Designing a nanobody against the GIY-YIG domain of UvrC

The target is the GIY-YIG domain of UvrABC system protein C from Methanococcoides burtonii: ELPGVYLMKDISDNIIYIGKAKSLKKRVSQYFQSSKNHSSKTRAMVRKIADVDYIVTESEVAALILEANLVKKNRPHYNI

The starting binder is a 117-residue nanobody (VHH): DVQLVESGGGVVQPGGSLRLSCVASGYTSGLILYGWYRQAPGKEREKVAHINTRGYTNYADSAKGRFTISRDESKNTVYLQMNSLRPEDTAAYYCRATNGYFLTKYWGQGTLVTVSS

The predicted pose of the binder on its target:
């Protein structure tokens, strides 16, 4: 289990969404499952994802703090 | 482990066409994103096109209207159809795949495309 923060990026390498997860591996793949019932906003985001990066953290608490700081710094389009 | 092998590069005149192929082998279950990148001499590698397992595609401005990315799931192969080629398209073209379970990025060795008269 790898807690951390993931960064969704578009074709121009812009960060378009930042999220946290208890398990990075499971969370990222779920966005691309065809059986998932996504909101219209989530579908629009998935359409634009060209790259995914991640940062592993020591704990879920560390992931929460890092995610909040990165969202504040980057103000990604889909983190409203 | 995943291996990506590109093919289809070559020398072509301006206005010509090439179709690049990228065959994925190994642990290909869990791959979620496929992309084509290119790098011209002395320049940074840039994203050209991507396709995900849900079939959504996107293109860099330099490629829109001329290039088409597609995927054959049964062959684990991703294609880049390049039409109306220009000298500025000259570059090494690289296939990239991303595994959503291991968060691992895999690169091919590249295939050279040269557009000159």
């Amino acid at each position: 289990e790898l807690p951390g923060v993931y960064l969704m990026k578009d074709i121009s390498d812009n960060i378009i969404y930042i999220g946290k997860a208890k398990s990075l591996k499971k969370r990222v793949s779920q966005y691309f499952q065809s059986s998932k019932n996504h909101s219209s906003k989530t579908r629009a985001m998935v359409r634009k994802i060209a790259d995914v990066d991640y940062i592993v953290t020591e704990s879920e608490v560390a992931a929460l703090i890092l995610e909040a700081n990165l969202v504040k710094k980057n103000r990604p389009h889909y983190n409203i | 482990d995943v291996q990506l092998v590109e093919s289809g590069g070559g020398v072509v005149q301006p206005g010509g066409s090439l179709r690049l192929s990228c065959v994925a082998s190994g642990y290909t279950s869990g791959l979620i994103l496929y992309g084509w990148y290119r790098q011209a001499p002395g320049k940074e590698r840039e994203k050209v096109a991507h396709i995900n397992t849900r079939g959504y595609t996107n293109y860099a401005d330099s490629a829109k209207g001329r290039f088409t990315i597609s995927r054959d799931e049964s062959k684990n192969t991703v294609y880049l159809q390049m039409n109306s080629l220009r000298p500025e398209d000259t570059a090494a073209y690289y296939c990239r795949a991303t595994n959503g379970y291991f968060l691992t990025k895999y690169w091919g060795q590249g295939t050279l495309v040269t557009v000159s008269s």

Each chain is numbered sequentially, without an antibody numbering scheme. All structures and binding outcomes here are computed, and only experiments could confirm them.

The site spans the target's helical residues L24, V28, F32, V46 and R47, the loop residue I49, and a strand from A50 to Y54 that carries the acidic D51 and D53. The binder's CDR1 and CDR2 loops gather around target F32. Its CDR3 pairs with the two acids and covers target L24, V28 and Y54, while its framework residue K47 reaches target I11 and D13. Each trial makes one change to the working design, meaning the best design so far.

1. Binder F102, in CDR3, only grazes target K25 and Y54. Does F102R make this binder stickier to the target? No, it is predicted to be about equally sticky. The arginine finds no lasting partner. The ring probably contributes little, so little is lost with it, and the working design keeps F102.

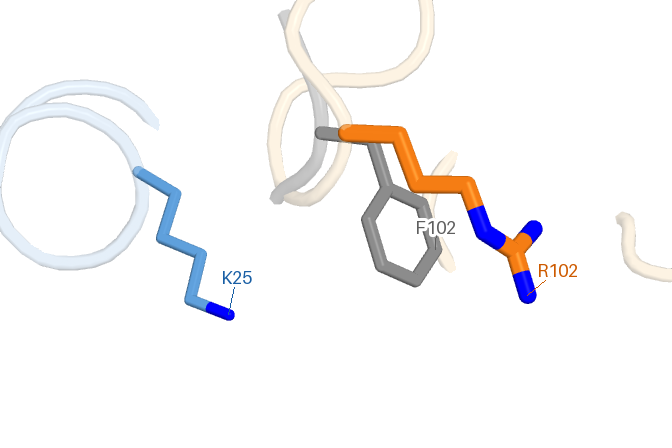
Binder F102R beside target K25, with the old side chain gray, the new one orange and the target's residues blue. Here and below, any dashes link polar atoms that lie close in one sampled model; some don't hold up in repeat predictions, and the text doesn't count them.

2. Binder Y56, in CDR2, lies against target R47. Does Y56N impair binding? No; predicted binding is left intact. The asparagine also rests on target R47, which suggests that this contact does not require an aromatic ring. With nothing gained, the tyrosine stays.

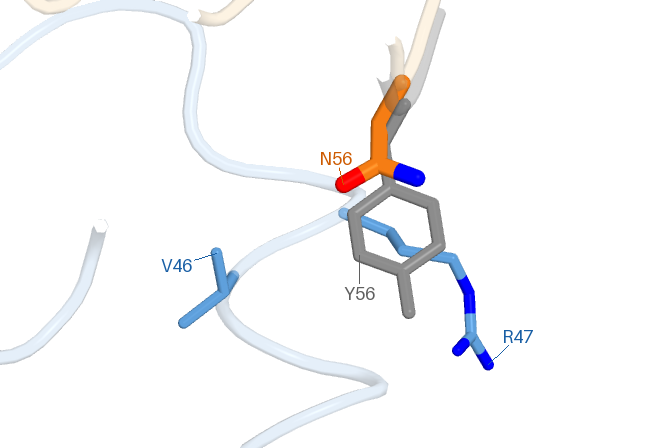
Binder Y56N with target V46 and R47.

3. Binder L103, in CDR3, sits against target L24, V28 and Y54. If L103I were made, would binding suffer? No, it is expected to hold steady. Isoleucine keeps target V28 and Y54 and trades L24 for V52. The two isomers seem to cover this nonpolar patch about equally well, and the change is not kept.

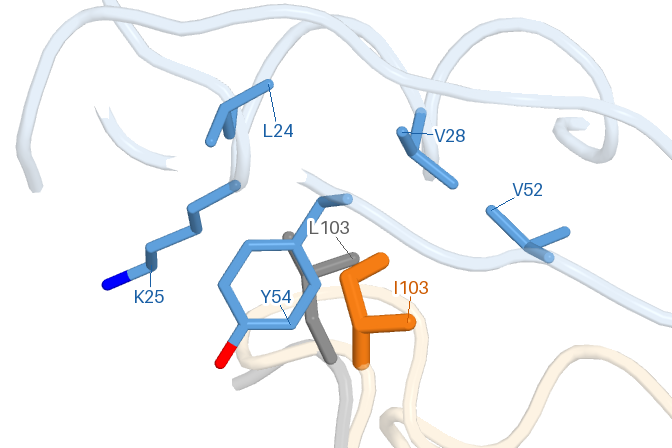
Binder L103I among target L24, K25, V28, V52 and Y54.

4. Binder L33, in CDR1, touches target F32, I49 and D51. Does L33T make this a better binder? No, it is predicted to make a worse one. The variant has no reliably modelled placement on the target, so its contacts cannot be read. Threonine's hydroxyl and its branch close to the backbone may fit poorly here. The leucine stays.

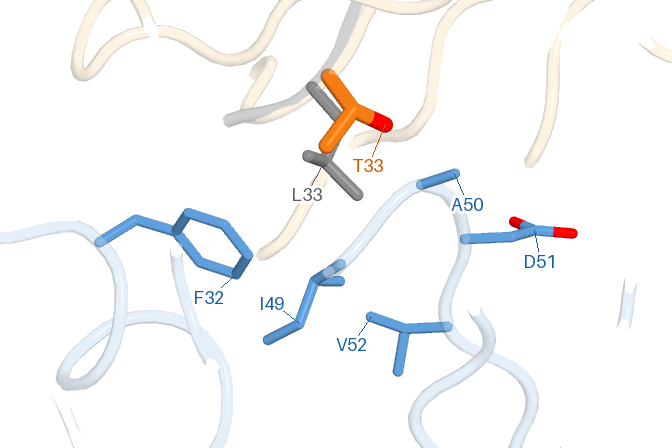
Binder L33T with target F32, I49, A50, D51 and V52.

5. The same leucine, against target F32, I49 and D51, can be exchanged for an aromatic residue. True or false: L33Y would cost the binder some of its binding. True, binding is predicted to weaken. Again the complex is too uncertain to interpret. A large ring might crowd the target's strand, though no contacts confirm this, and the change is set aside.

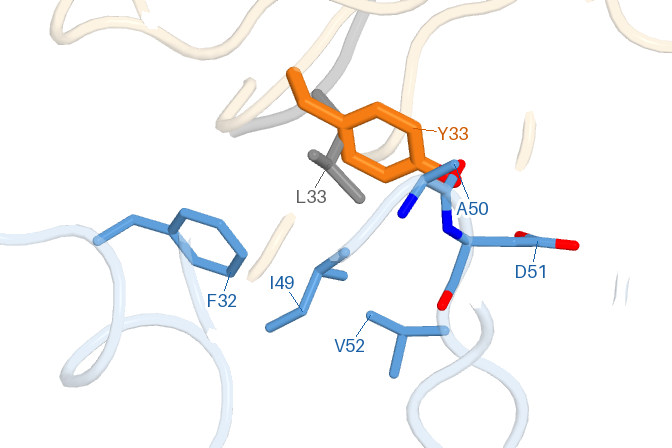
Binder L33Y, laid onto the earlier design's pose, with target F32, I49, A50, D51 and V52.

6. Binder T98, in CDR3, makes no consistent contact with the target. Would T98L make the binder better? Probably, yes: computed binding improves. Leucine reaches target V52. Elsewhere, binder R96 gains a hydrogen bond to the backbone of target A50, while binder N52 loses its bond to the backbone of target V46. The longer, nonpolar side chain likely helps by burying surface that threonine cannot reach. T98L joins the working design.

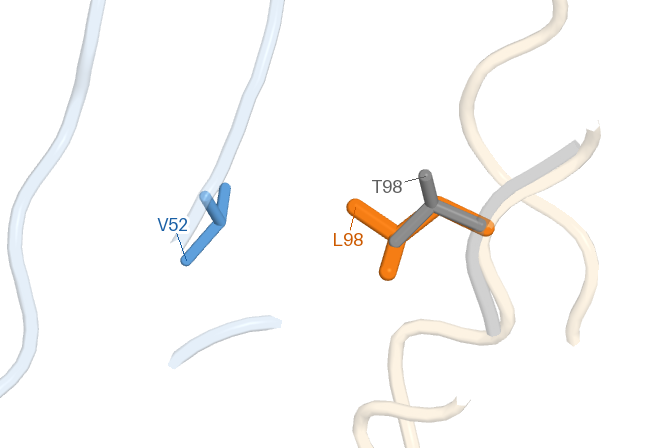
Binder T98L beside target V52.

7. Binder T53, in CDR2, just brushes target F32. Does T53K make this binder stickier? No, the model finds it about equally sticky. Lysine does settle against target F32, presumably through its hydrocarbon stem, but the cost of restraining a flexible, charged side chain may offset that contact. The threonine remains.

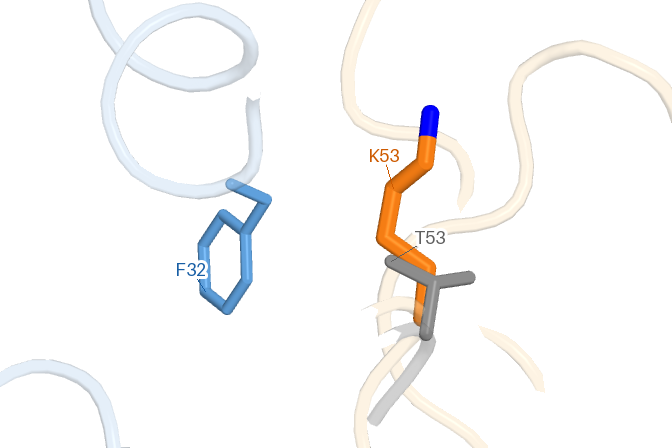
Binder T53K beside target F32.

8. Binder I32, in CDR1, rests on target F32. Does I32Y impair binding? Yes, predicted binding is impaired. The tyrosine still meets target F32, and binder R54 even adds a contact with target S35, so the contacts do not explain the decline. The larger ring may fit less comfortably than a compact aliphatic group. The working design keeps I32.

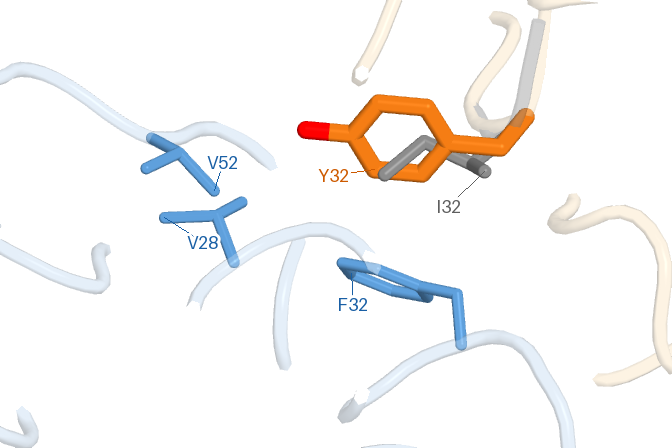
Binder I32Y with target V28, F32 and V52.

9. Binder N52, in CDR2, also leans on target F32. If N52Q were made, would binding suffer? No, it is predicted to hold steady. Glutamine keeps that contact, and its longer reach brings hydrogen bonds to the backbone of target V46 and I49. However, binder L33 and H50 both lose their packing against target I49. The gains and losses plausibly cancel, and the asparagine stays.

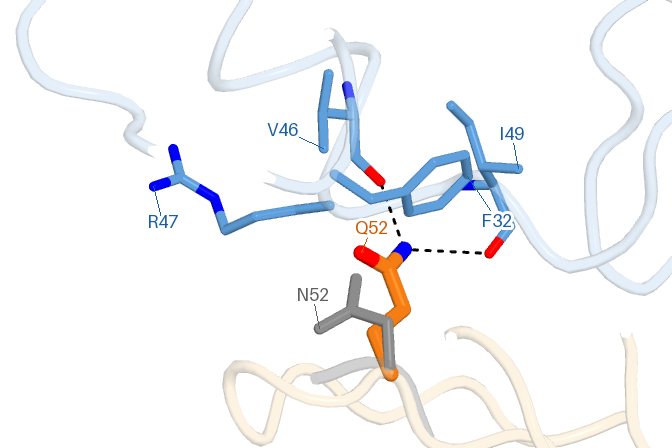
Binder N52Q with target F32, V46, R47 and I49.

10. Binder L103 now touches target L24, K25, V28 and Y54. Does L103M make this a better binder? Yes, by the prediction it does. Methionine keeps all of these except V28. Binder R54 gains a hydrogen bond to target H38, and binder Y101 comes against target K25. Meanwhile, binder K47 stops packing against target D51, and binder R96 loses its bond to the backbone of target A50. An unbranched, flexible side chain may let the loop settle better, although no single contact accounts for the gain. L103M is carried forward.

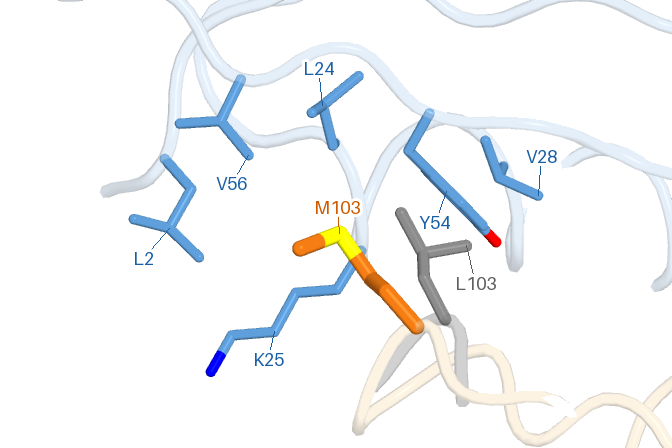
Binder L103M among target L2, L24, K25, V28, Y54 and V56.

11. Binder Y101, in CDR3, lies along target K25. True or false: Y101R would cost the binder some of its binding. False; computed binding is retained. Arginine only skims target K25 and S29, so the ring's contact appears to be worth little. The working design is unchanged.

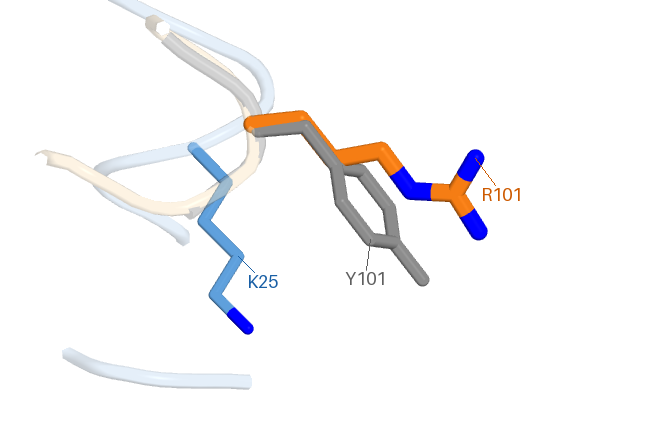
Binder Y101R beside target K25.

12. Binder Y59, in CDR2, makes only glancing contact with target I11. Would Y59K make the binder better? Probably not; predicted binding looks unchanged. Lysine touches target I11 just as lightly. This position likely lies at the rim, where a charge can remain in water. The tyrosine stays.

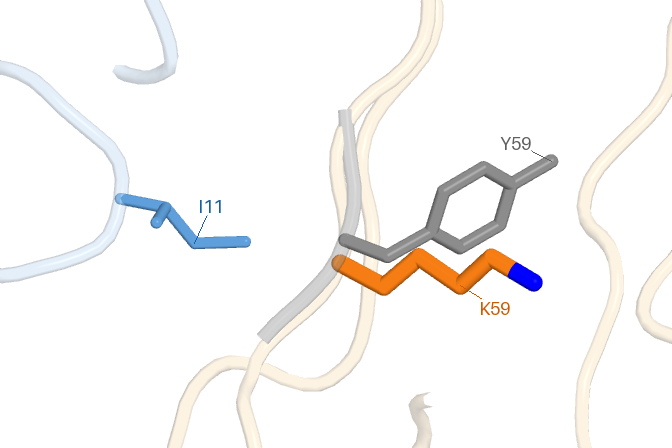
Binder Y59K beside target I11.

13. In the current working design, binder L33 rests on target A50. Does L33N make this binder stickier? No, it is predicted to be far less sticky. No dependable arrangement of the complex emerges. Asparagine is near leucine in size, so one possible cause is a polar amide drawn out of water without suitable hydrogen-bond partners. The change is dropped.

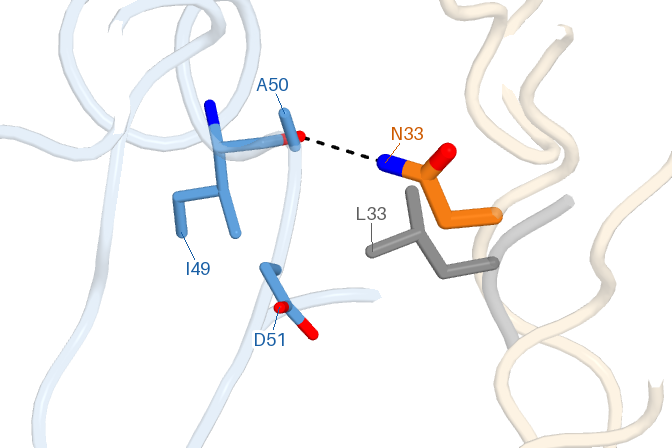
Binder L33N with target I49, A50 and D51.

14. Binder Y101 still lies against target K25. Does Y101Q impair binding? No; modelled binding is left intact. Like arginine, glutamine makes only faint contact with target K25 and S29. Aromatic, charged and neutral polar residues fare alike, suggesting that this side chain matters little. The working design keeps Y101.

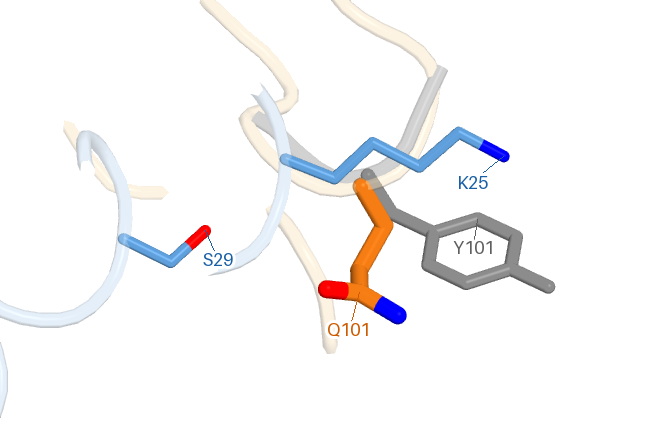
Binder Y101Q with target K25 and S29.

15. Binder H50, in CDR2, touches target I49 and A50 and hydrogen-bonds to the backbone of I49. If H50Q were made, would binding suffer? No, it is expected to hold steady. Glutamine keeps only the contact with target A50. Binder L33 shifts from target A50 to F32, binder K47 meets target D51, and binder R54 exchanges its bond to target H38 for contact with S34. These adjustments may make up for the losses. The histidine stays.

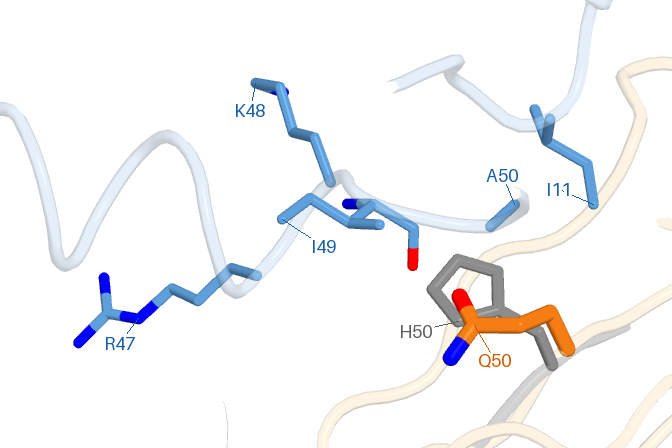
Binder H50Q with target I11, R47, K48, I49 and A50.

16. Binder R54, in CDR2, rests on target F32 and hydrogen-bonds to target H38 and the backbone of target Q33. Does R54L make this a better binder? Yes, it is predicted to. Leucine gives up both hydrogen bonds and sits against target F32 and S34. Those bonds may be worth little where water competes for them, while a less flexible, nonpolar side chain suits the phenyl ring. R54L enters the working design.

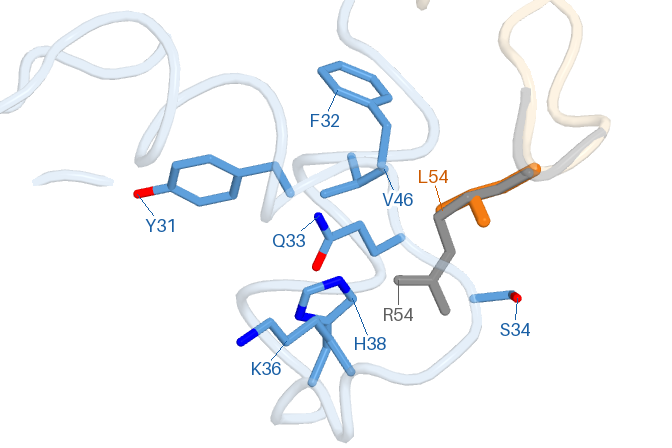
Binder R54L with target Y31, F32, Q33, S34, K36, H38 and V46.

17. Binder R96, in CDR3, forms a salt bridge with target D51. True or false: R96K would cost the binder some of its binding. False; binding is retained in the model. Lysine forms the same bridge, although binder K47 loses a salt bridge of its own to that aspartate. Either positive side chain seems to serve, and the arginine remains.

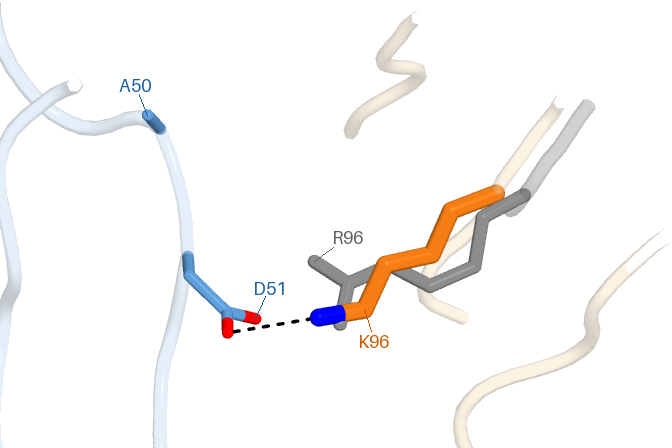
Binder R96K with target A50 and D51.

18. Binder R96 is therefore still paired with target D51. Would R96T make the binder better? Probably not; predicted binding looks far worse. Threonine has no stable contact with the target. Binder K105 also loses its salt bridge to target D53 and its hydrogen bond to the backbone of target V52, while binder M103 slips from target K25 to V28. Since lysine is tolerated, a long, positive side chain here probably holds CDR3 against the acidic strand. The working design keeps R96.

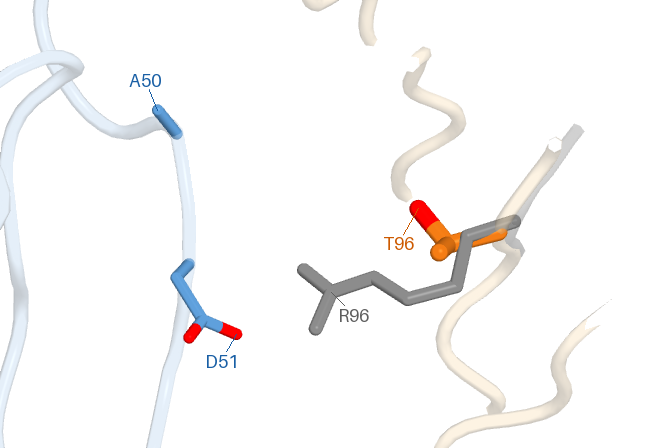
Binder R96T with target A50 and D51.

19. Binder L33 now contacts target A50 and D51. Does L33G make this binder stickier? Yes, it is predicted to be stickier. Glycine itself makes no lasting contact, but binder N58 meets target K48, binder L98 meets target D51, and the backbone of binder G100 hydrogen-bonds to target Y54. In exchange, binder T53 loses a hydrogen bond to the backbone of target F32, and binder Y56 and M103 lose contact with target V46 and K25, respectively. Removing the side chain may let the surrounding loops settle closer, whereas threonine, tyrosine and asparagine each leave a polar group to accommodate. Those changes were made on earlier designs, so the comparison is imperfect. L33G is kept.

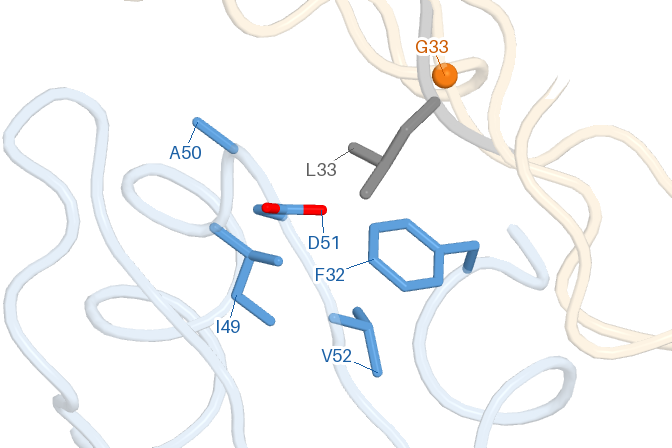
Binder L33G with target F32, I49, A50, D51 and V52.

The best design overall carries L33G, R54L, T98L and L103M, and is predicted to bind far better than the start, with a confidently modelled interface: DVQLVESGGGVVQPGGSLRLSCVASGYTSGLIGYGWYRQAPGKEREKVAHINTLGYTNYADSAKGRFTISRDESKNTVYLQMNSLRPEDTAAYYCRALNGYFMTKYWGQGTLVTVSS

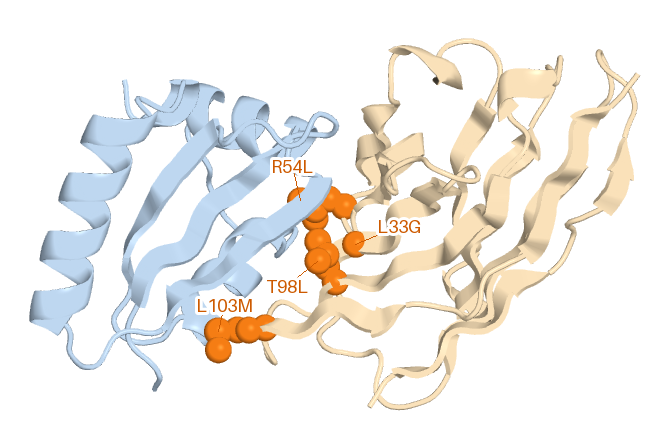
The whole final complex, with the target pale blue, the binder pale orange and the side chains that differ from the start as orange spheres.

The predictions favor long, positive side chains facing the target's acidic strand. Binder position 96 pairs with target D51 as either arginine or lysine, while threonine there brings a large predicted loss. Binder K105 bridges target D51 and D53, and binder K47 bridges target D13, although neither lysine is varied in these trials. Binder H50, N52 and N58 add hydrogen bonds to the target's backbone, and glutamine is tolerated at 50 or 52.

They also favor moderately sized nonpolar side chains around those charges. On the binder, that means isoleucine at 32 and leucine at 54 against target F32, leucine at 98 against the strand, and methionine at 103 against target L24 and Y54. At binder position 33, glycine does best of the residues tried, apparently by leaving room for its neighbors.

The computed results argue against tyrosine at binder position 32 and against threonine, tyrosine or especially asparagine at 33. The changes tried at binder positions 53, 56, 59, 101 and 102 make little predicted difference. Extra positive charge at the rim brings no modelled benefit, so the favored binder places its charges directly opposite the target's acids and fits nonpolar side chains closely around them.